# Editing a minibinder against BioC

The starting design is a 92-residue helical minibinder that rests its third and fourth helices against the malonyl-CoA O-methyltransferase BioC. All structures and binding outcomes here are predictions, with no measurements behind them.

Target sequence: MATARRAAQDVAMPSFADFDRRHYRTVDVATGYDGWADTYENTVLDAMDLALLARLRRPDWARVRRAADLGCGTGRTGDWLRRQGTARVDGIDLSAGMLAWARERGVHASLTHGDVRETGWDGGAYDLVIASLIDEHLPALPPLYREARRLATPGGLFVLVSYHPQFMMVAGMPTHYTSDAGEPLAISTHLHRVSDHVSAGTASGWRLVELAESTIDDTWIDAKPKWAELRGHPFTMASVWVAGEPE

Starting binder: GIDEPVEEFLDQLEKFIEEYSKENGTNNEEALEYLRRFKKEFKESAGKPLTHDEIRELMHKFQEELSALLKGDKKLRRKVNKLFDPFIFKYL

Structure prediction before any mutation:
Amino acid sequence: MATARRAAQDVAMPSFADFDRRHYRTVDVATGYDGWADTYENTVLDAMDLALLARLRRPDWARVRRAADLGCGTGRTGDWLRRQGTARVDGIDLSAGMLAWARERGVHASLTHGDVRETGWDGGAYDLVIASLIDEHLPALPPLYREARRLATPGGLFVLVSYHPQFMMVAGMPTHYTSDAGEPLAISTHLHRVSDHVSAGTASGWRLVELAESTIDDTWIDAKPKWAELRGHPFTMASVWVAGEPE
Amino acid sequence: GIDEPVEEFLDQLEKFIEEYSKENGTNNEEALEYLRRFKKEFKESAGKPLTHDEIRELMHKFQEELSALLKGDKKLRRKVNKLFDPFIFKYL
Repeated sequence: MATARRAAQDVAMPSFADFDRRHYRTVDVATGYDGWADTYENTVLDAMDLALLARLRRPDWARVRRAADLGCGTGRTGDWLRRQGTARVDGIDLSAGMLAWARERGVHASLTHGDVRETGWDGGAYDLVIASLIDEHLPALPPLYREARRLATPGGLFVLVSYHPQFMMVAGMPTHYTSDAGEPLAISTHLHRVSDHVSAGTASGWRLVELAESTIDDTWIDAKPKWAELRGHPFTMASVWVAGEPE
Repeated sequence: GIDEPVEEFLDQLEKFIEEYSKENGTNNEEALEYLRRFKKEFKESAGKPLTHDEIRELMHKFQEELSALLKGDKKLRRKVNKLFDPFIFKYL
């Protein structure tokens, strides 16, 4: 009993590095996205995030009065929300290069250069907080879930789209791009399991009300033949959280 | 089979650099010589099964070296790296 517990206590928790099959040189988040900003839109598919958002049943996007778009990037999610009828979207991103493109897109009511974990925005002001494909860049989830909770109105929603942890482990592929010199560069990537999300969300005053997954199907494989051997595997997941009453 | 997409891409890339060099009056023969050598070596190894990971590593090394040989023409280097983007997206 003591020996088995002692052995379990000595086992290091797996990190993304244990699964990484690419071994690219790694840059920090702001540097990476600034370097990637001009080509980023060429490397994204709606099947990664927007198609999954469109299948969610709990959010009523057209009834959203004010959305907080955390890690807004080039503005793809904000644009999609506005097209769904969301009245106002405020965006924040750590990359000035990505924000320059979001500004040109012109769909956000405001854009802030800053950290999603400490926005400085008014608390209780957003009936939707949304973040898409950014949590792998955070070393810990609780600060994101806490800031999202602070921003949300009573009964407000937090919607998070993540790369599925199963896909991250099986593919062994960090978030990455190719530099101007032709070098593949990883952007700081962290593995968060489904249980890490559940623990962070519940500890931050959220209740999980929907969880959906996208899978690698024929449409995806036609666009990216390299994933054919992963047919049927999950690729991204979306979670919907409802804010509890404040104490 | 990723071998055929690789060979098609290398042909496309060689033709692009040749046409660019002719149209702009620039000398990119060192880069073209390297590319032609890589292309020949890749085609000759087609009977030896390489894993997808091994082909990815070869193609990344190829891109880095080709890009280095083009650093004297930043416009061409940028254009060549843009041609890699859809190939990387689909296959690497």

Residues belong to the binder unless marked as the target's. Helix 3 runs from the target loop bearing Arg21, Arg22 and Tyr24 to the target's Asp180–Pro184 stretch. Helix 4 ends against target Thr43, Leu45 and Lys224–Lys226.

## Design 1

Would I regret ordering Arg56→Glu + His60→Phe + Lys90→Met?

Probably; predicted binding gets far worse. Arg56 lay against target Arg22, His60 hydrogen-bonded to target Tyr24, and Lys90 rested on target Pro225. Phenylalanine cannot make that hydrogen bond, which may contribute, but the variant cannot be placed reliably.

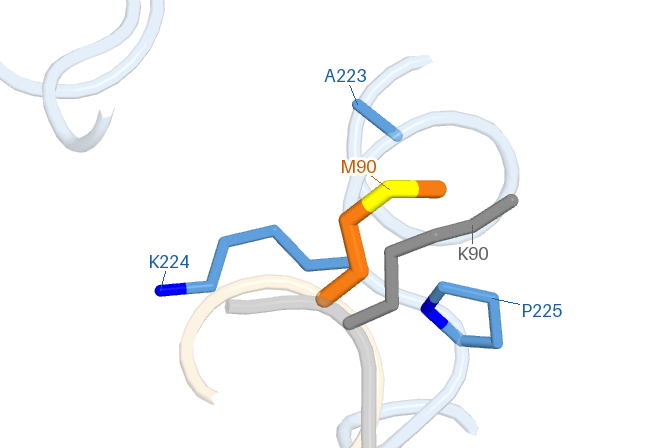
Lys90→Met near target Ala223, Lys224 and Pro225, with the old side chain gray, the new orange and target residues blue. Dashes in these pictures mark polar contacts in a single prediction; a bond that most other predictions lack is treated as absent in the text.

## Design 2

Would Asp85→Ser + Tyr91→Phe + Leu92→Tyr be worth keeping?

No, computed binding declines steeply, leaving no dependable pose. Asp85 grazed target Thr39, Tyr91 leaned on target Pro225, and the terminal Leu92 backbone bonded to target Arg22. Losing the Tyr91 hydroxyl is one possible cause.

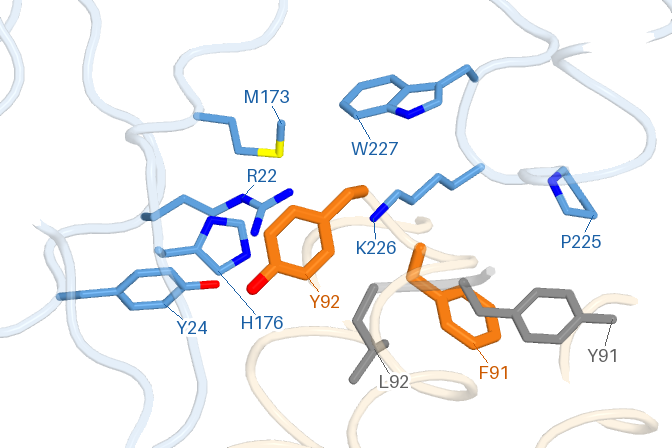
Leu92→Tyr + Tyr91→Phe overlaid on the earlier pose, near target Arg22, Pro225 and Lys226.

## Design 3

Does binding go down after Glu64→Asp + Ser67→Tyr + Asn81→Asp?

Yes, it is predicted to fall sharply. Glu64 touched target Glu183, while Ser67 and Asn81 bonded to the backbone of target Ala181 and Asp180. The new contacts are uncertain, but extra bulk and negative charge may suit this acidic turn poorly.

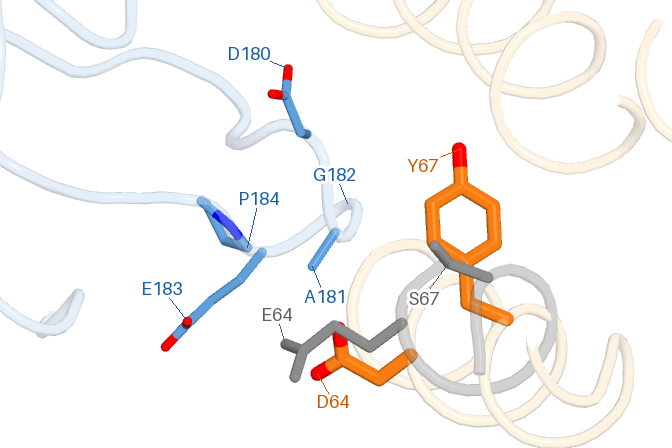
Ser67→Tyr + Glu64→Asp beside target Asp180 through Pro184.

## Design 4

Is Arg56→His + His60→Glu + Phe87→His an order I'd regret?

Probably; modelled binding is much weaker. The helix 3 edits change the partners of target Arg22 and Tyr24. Phe87 had no steady target contact and might support the binder's own fold, though without a trustworthy pose the cause stays open.

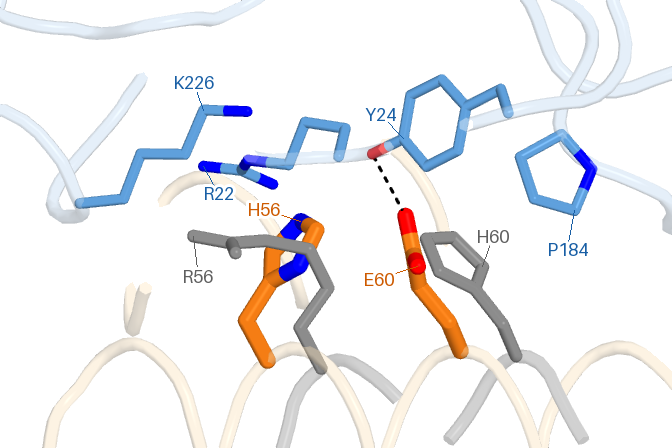
His60→Glu + Arg56→His near target Arg22, Tyr24 and Pro184.

## Design 5

If adopted, would Arg56→Glu + Glu64→Ala + Phe89→Trp deserve to stay?

No, expected binding drops heavily, and no clear placement emerges. Phe89 nestled among target Thr43, Leu45 and Lys224, where tryptophan may fit badly. Any attraction between Glu56 and target Arg22 fails to rescue the combination.

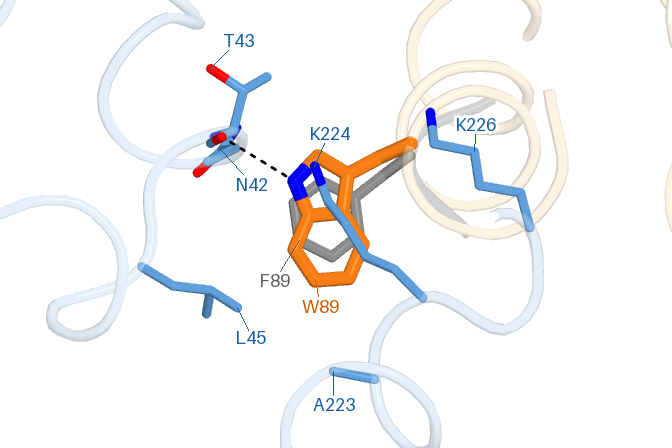
Phe89→Trp among target Thr43, Leu45 and Lys224.

## Design 6

Does Glu64→Ile + Phe89→Val + Lys90→His lower binding?

Yes, greatly, according to the prediction. The old residues met target Glu183, the target patch around Thr43, and target Pro225, respectively. Valine covers less surface than phenylalanine and offers no compensating charge, but the pose is too uncertain to assign blame.

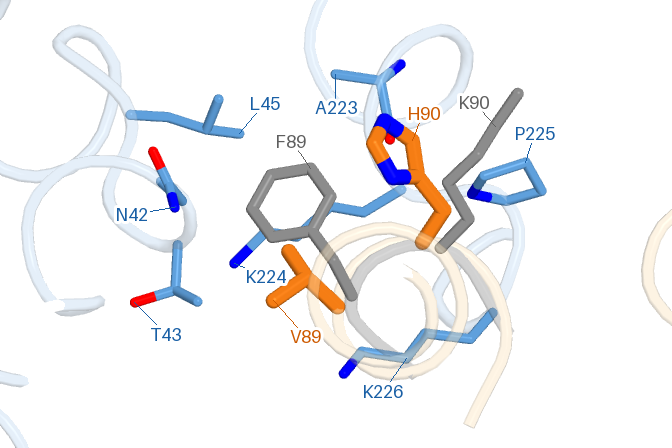
Phe89→Val + Lys90→His near target Thr43, Lys224 and Pro225.

## Design 7

Would I be sorry to order His60→Glu + Glu64→Pro + Lys75→Glu?

No, predicted binding improves, and this becomes the working design. Glu60 keeps the hydrogen bond to target Tyr24 and the contact with target Pro184, and its charge plausibly suits the nearby target arginines. Pro64 meets target Gly182, whereas Glu64 lay against target Glu183, so repulsion may ease. Position 75, on helix 4, makes no steady contact. His60→Glu also appeared in design 4, so its companions matter.

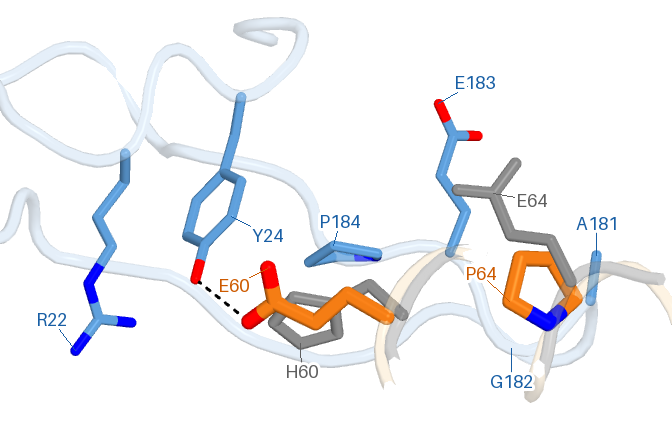
His60→Glu + Glu64→Pro near target Tyr24, Gly182 and Pro184.

## Design 8

Is Ser45→Ala + Asp53→Glu + Phe89→Asp worth adopting?

Not especially; computed binding barely changes, so the working design stands. Asp89 trades contact with target Leu45 and Ala223 for a salt bridge to target Lys224. That gain may be offset, since position 53 loses its bridge to target Arg21, and Ser67 and Ile88 lose hydrogen bonds. Position 45 stays off the interface.

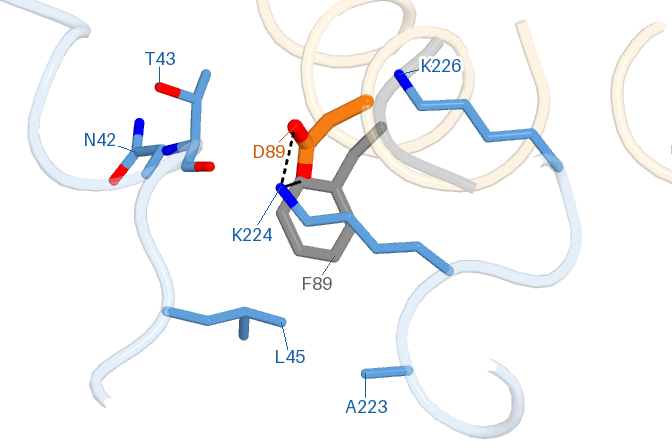
Phe89→Asp among target Thr43, Leu45 and Lys224.

## Design 9

Does binding fall with Glu60→Asp + Asp85→Thr + Phe89→Glu?

No, it stays about level in the model, and the edits are set aside. Asp60 preserves the bond to target Tyr24, while Thr85 only brushes target Thr43. Glu89 bridges to target Lys224, again suggesting that charge can substitute for the ring's packing.

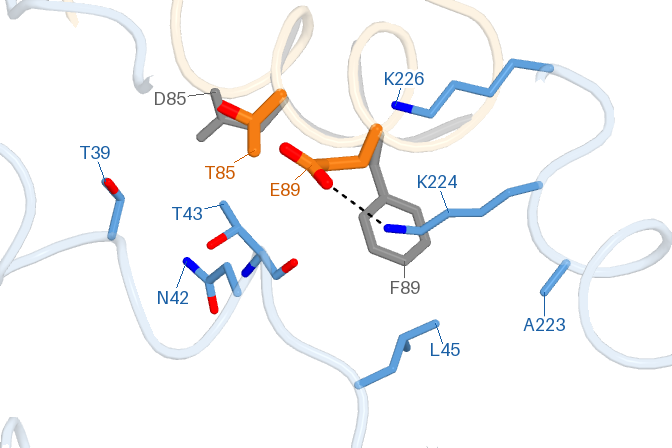
Phe89→Glu + Asp85→Thr near target Thr39, Thr43 and Lys224.

## Design 10

Would ordering Glu60→Ser + Phe89→Leu + Lys90→Arg bring regret?

Probably; predicted binding is far poorer, with no settled pose. Serine removes the acid beside target Tyr24, leucine offers target Lys224 neither ring nor charge, and arginine alters the side chain against target Pro225. Any of these could contribute.

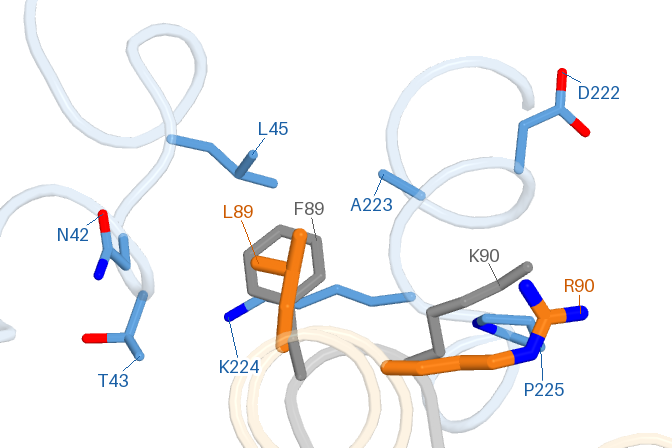
Phe89→Leu + Lys90→Arg near target Leu45, Lys224 and Pro225.

## Design 11

Would Arg56→His + Phe89→Tyr + Tyr91→His earn a place?

No, modelled binding declines severely. The edits change the partners of target Arg22, Leu45 and Pro225, and their new contacts cannot be resolved. Keeping rings at 89 and 91 is not enough in this combination.

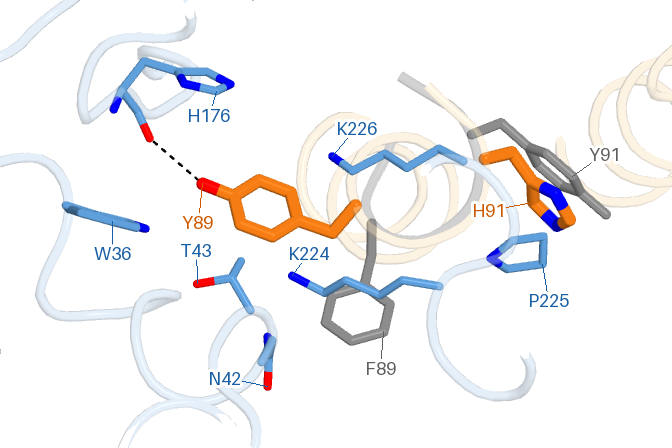
Phe89→Tyr + Tyr91→His near target Thr43, Lys224 and Pro225.

## Design 12

After Arg77→Met + Asp85→Glu + Tyr91→Asp, does binding drop?

Yes, the computed loss is large and the placement unreliable. Arg77 and Asp85 only skimmed target Asp180 and Thr39, whereas Tyr91 sat against target Pro225. Losing that ring is a plausible cause, though it is not tested alone.

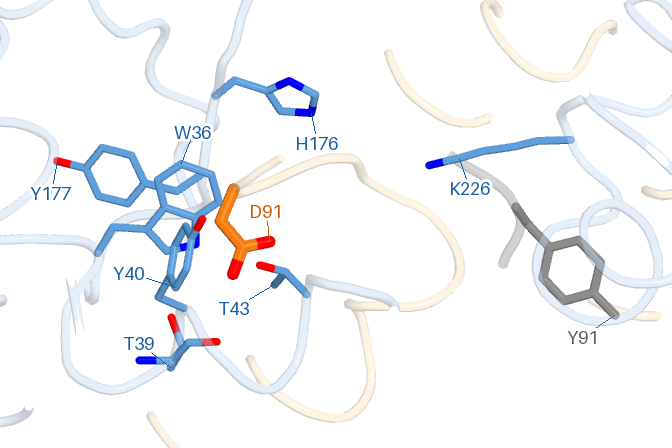
Tyr91→Asp overlaid on the earlier pose, near target Trp36, Tyr40 and His176.

## Design 13

Might I regret choosing Arg56→Leu + Glu57→Asp + Pro86→Gln + Phe89→Asp?

No, expected binding improves, and all four edits join the working design. Leu56 keeps contact with target Arg22 without the like charge, while Asp57 and Asp53 gain salt bridges to that arginine. Asp89 bridges to target Lys224 and Lys226, Gln86 grazes target Asn42, and Asp85 gains a hydrogen bond to target Thr178. Ile88 and Leu92 lose backbone bonds. Since Phe89→Asp came with no net gain in design 8, better charge matching around target Arg22 may be the difference.

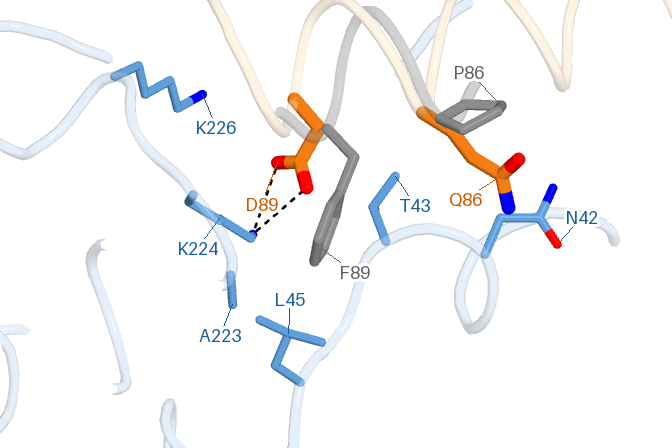
Phe89→Asp + Pro86→Gln near target Asn42, Lys224 and Lys226.

## Design 14

Is there reason to keep Arg37→Glu + Pro49→Gly + Ile88→Lys?

Not especially; predicted binding hardly moves, and none is carried forward. Position 37 on helix 2 and position 49 in a loop have no lasting target contact. Lys88 brushes target Lys226, as isoleucine did, and just reaches target Thr178.

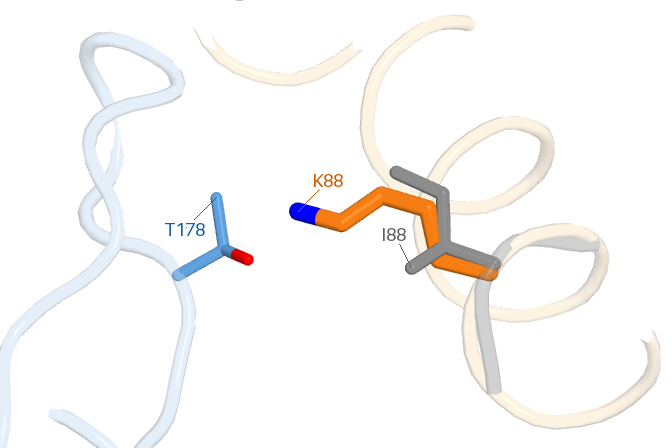
Ile88→Lys beside target Thr178.

## Design 15

Does Asn24→His + Arg78→Lys + Val80→Ala weaken binding?

No, modelled binding holds roughly steady, and the working design is unchanged. These positions on helices 1 and 4 make no regular contact with the target before or after, which fits the result.

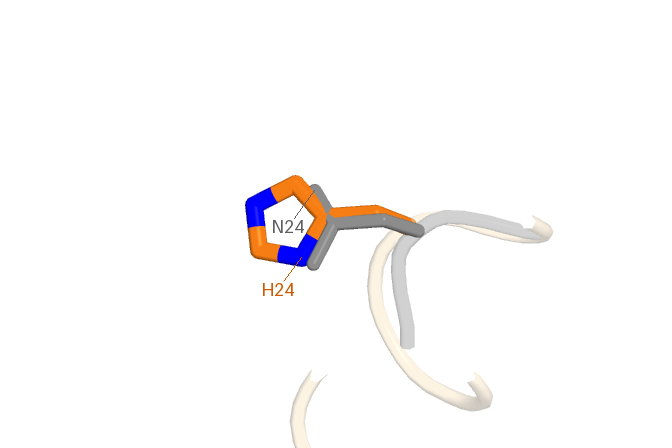
Asn24→His, with no target residue close enough to draw.

## Design 16

Is Ser67→Ala + Lys82→Ile + Ile88→Lys something I'd regret ordering?

No, computed binding improves, and all three edits are kept. Ala67 gives up the hydrogen bond to target Ala181. Ile82 settles against target Thr39, whereas lysine met target Asn42, and Arg77 now rests on target Asp180. Lys88 remains peripheral, as in design 14. Isoleucine may suit the threonine's methyl group, but its contribution is not isolated.

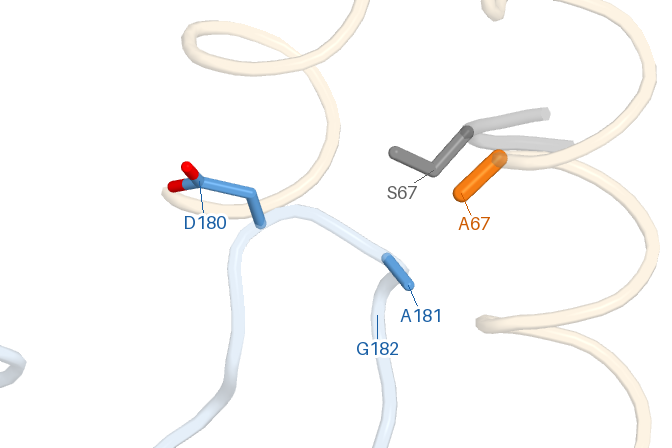
Ser67→Ala beside target Asp180, Ala181 and Gly182.

## The resulting binder

Design 16 is the best overall, with far better predicted binding than the start and a confidently modelled interface. It combines the edits of designs 7, 13 and 16.

Final sequence: GIDEPVEEFLDQLEKFIEEYSKENGTNNEEALEYLRRFKKEFKESAGKPLTHDEILDLMEKFQPELAALLKGDKELRRKVNILFDQFKDKYL

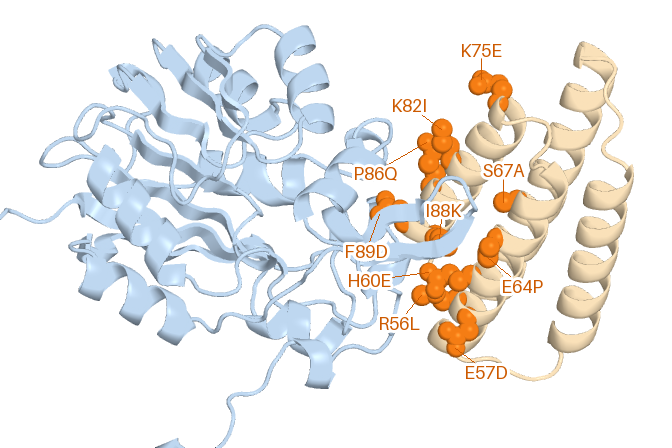
The final complex, with the target pale blue, the binder pale orange and changed side chains as orange spheres.

## What BioC wants from a binder

On helix 3, the predictions favor acids at 53, 57 and 60 facing target Arg21 and Arg22, with Glu60 also bonding to target Tyr24. They favor uncharged packing from Leu56 against target Arg22, and from Gln63 and Pro64 against target Gly182, with a small residue at 67.

On helix 4, they favor Arg77 and Asn81 bonding to the backbone of target Asp180, nonpolar Ile82 against target Thr39, and Asp85 bonding to target Thr178. An acid at 89 pairs with target Lys224, Lys90 and Tyr91 cover target Pro225, and the backbone at 89 and 90 holds target Lys226.

The predictions argue against replacing Lys90 or Tyr91, or swapping Phe89 for another hydrophobic or aromatic residue, since every such design fares far worse. Because edits always come in groups, these preferences describe combinations and remain inferences for any single position.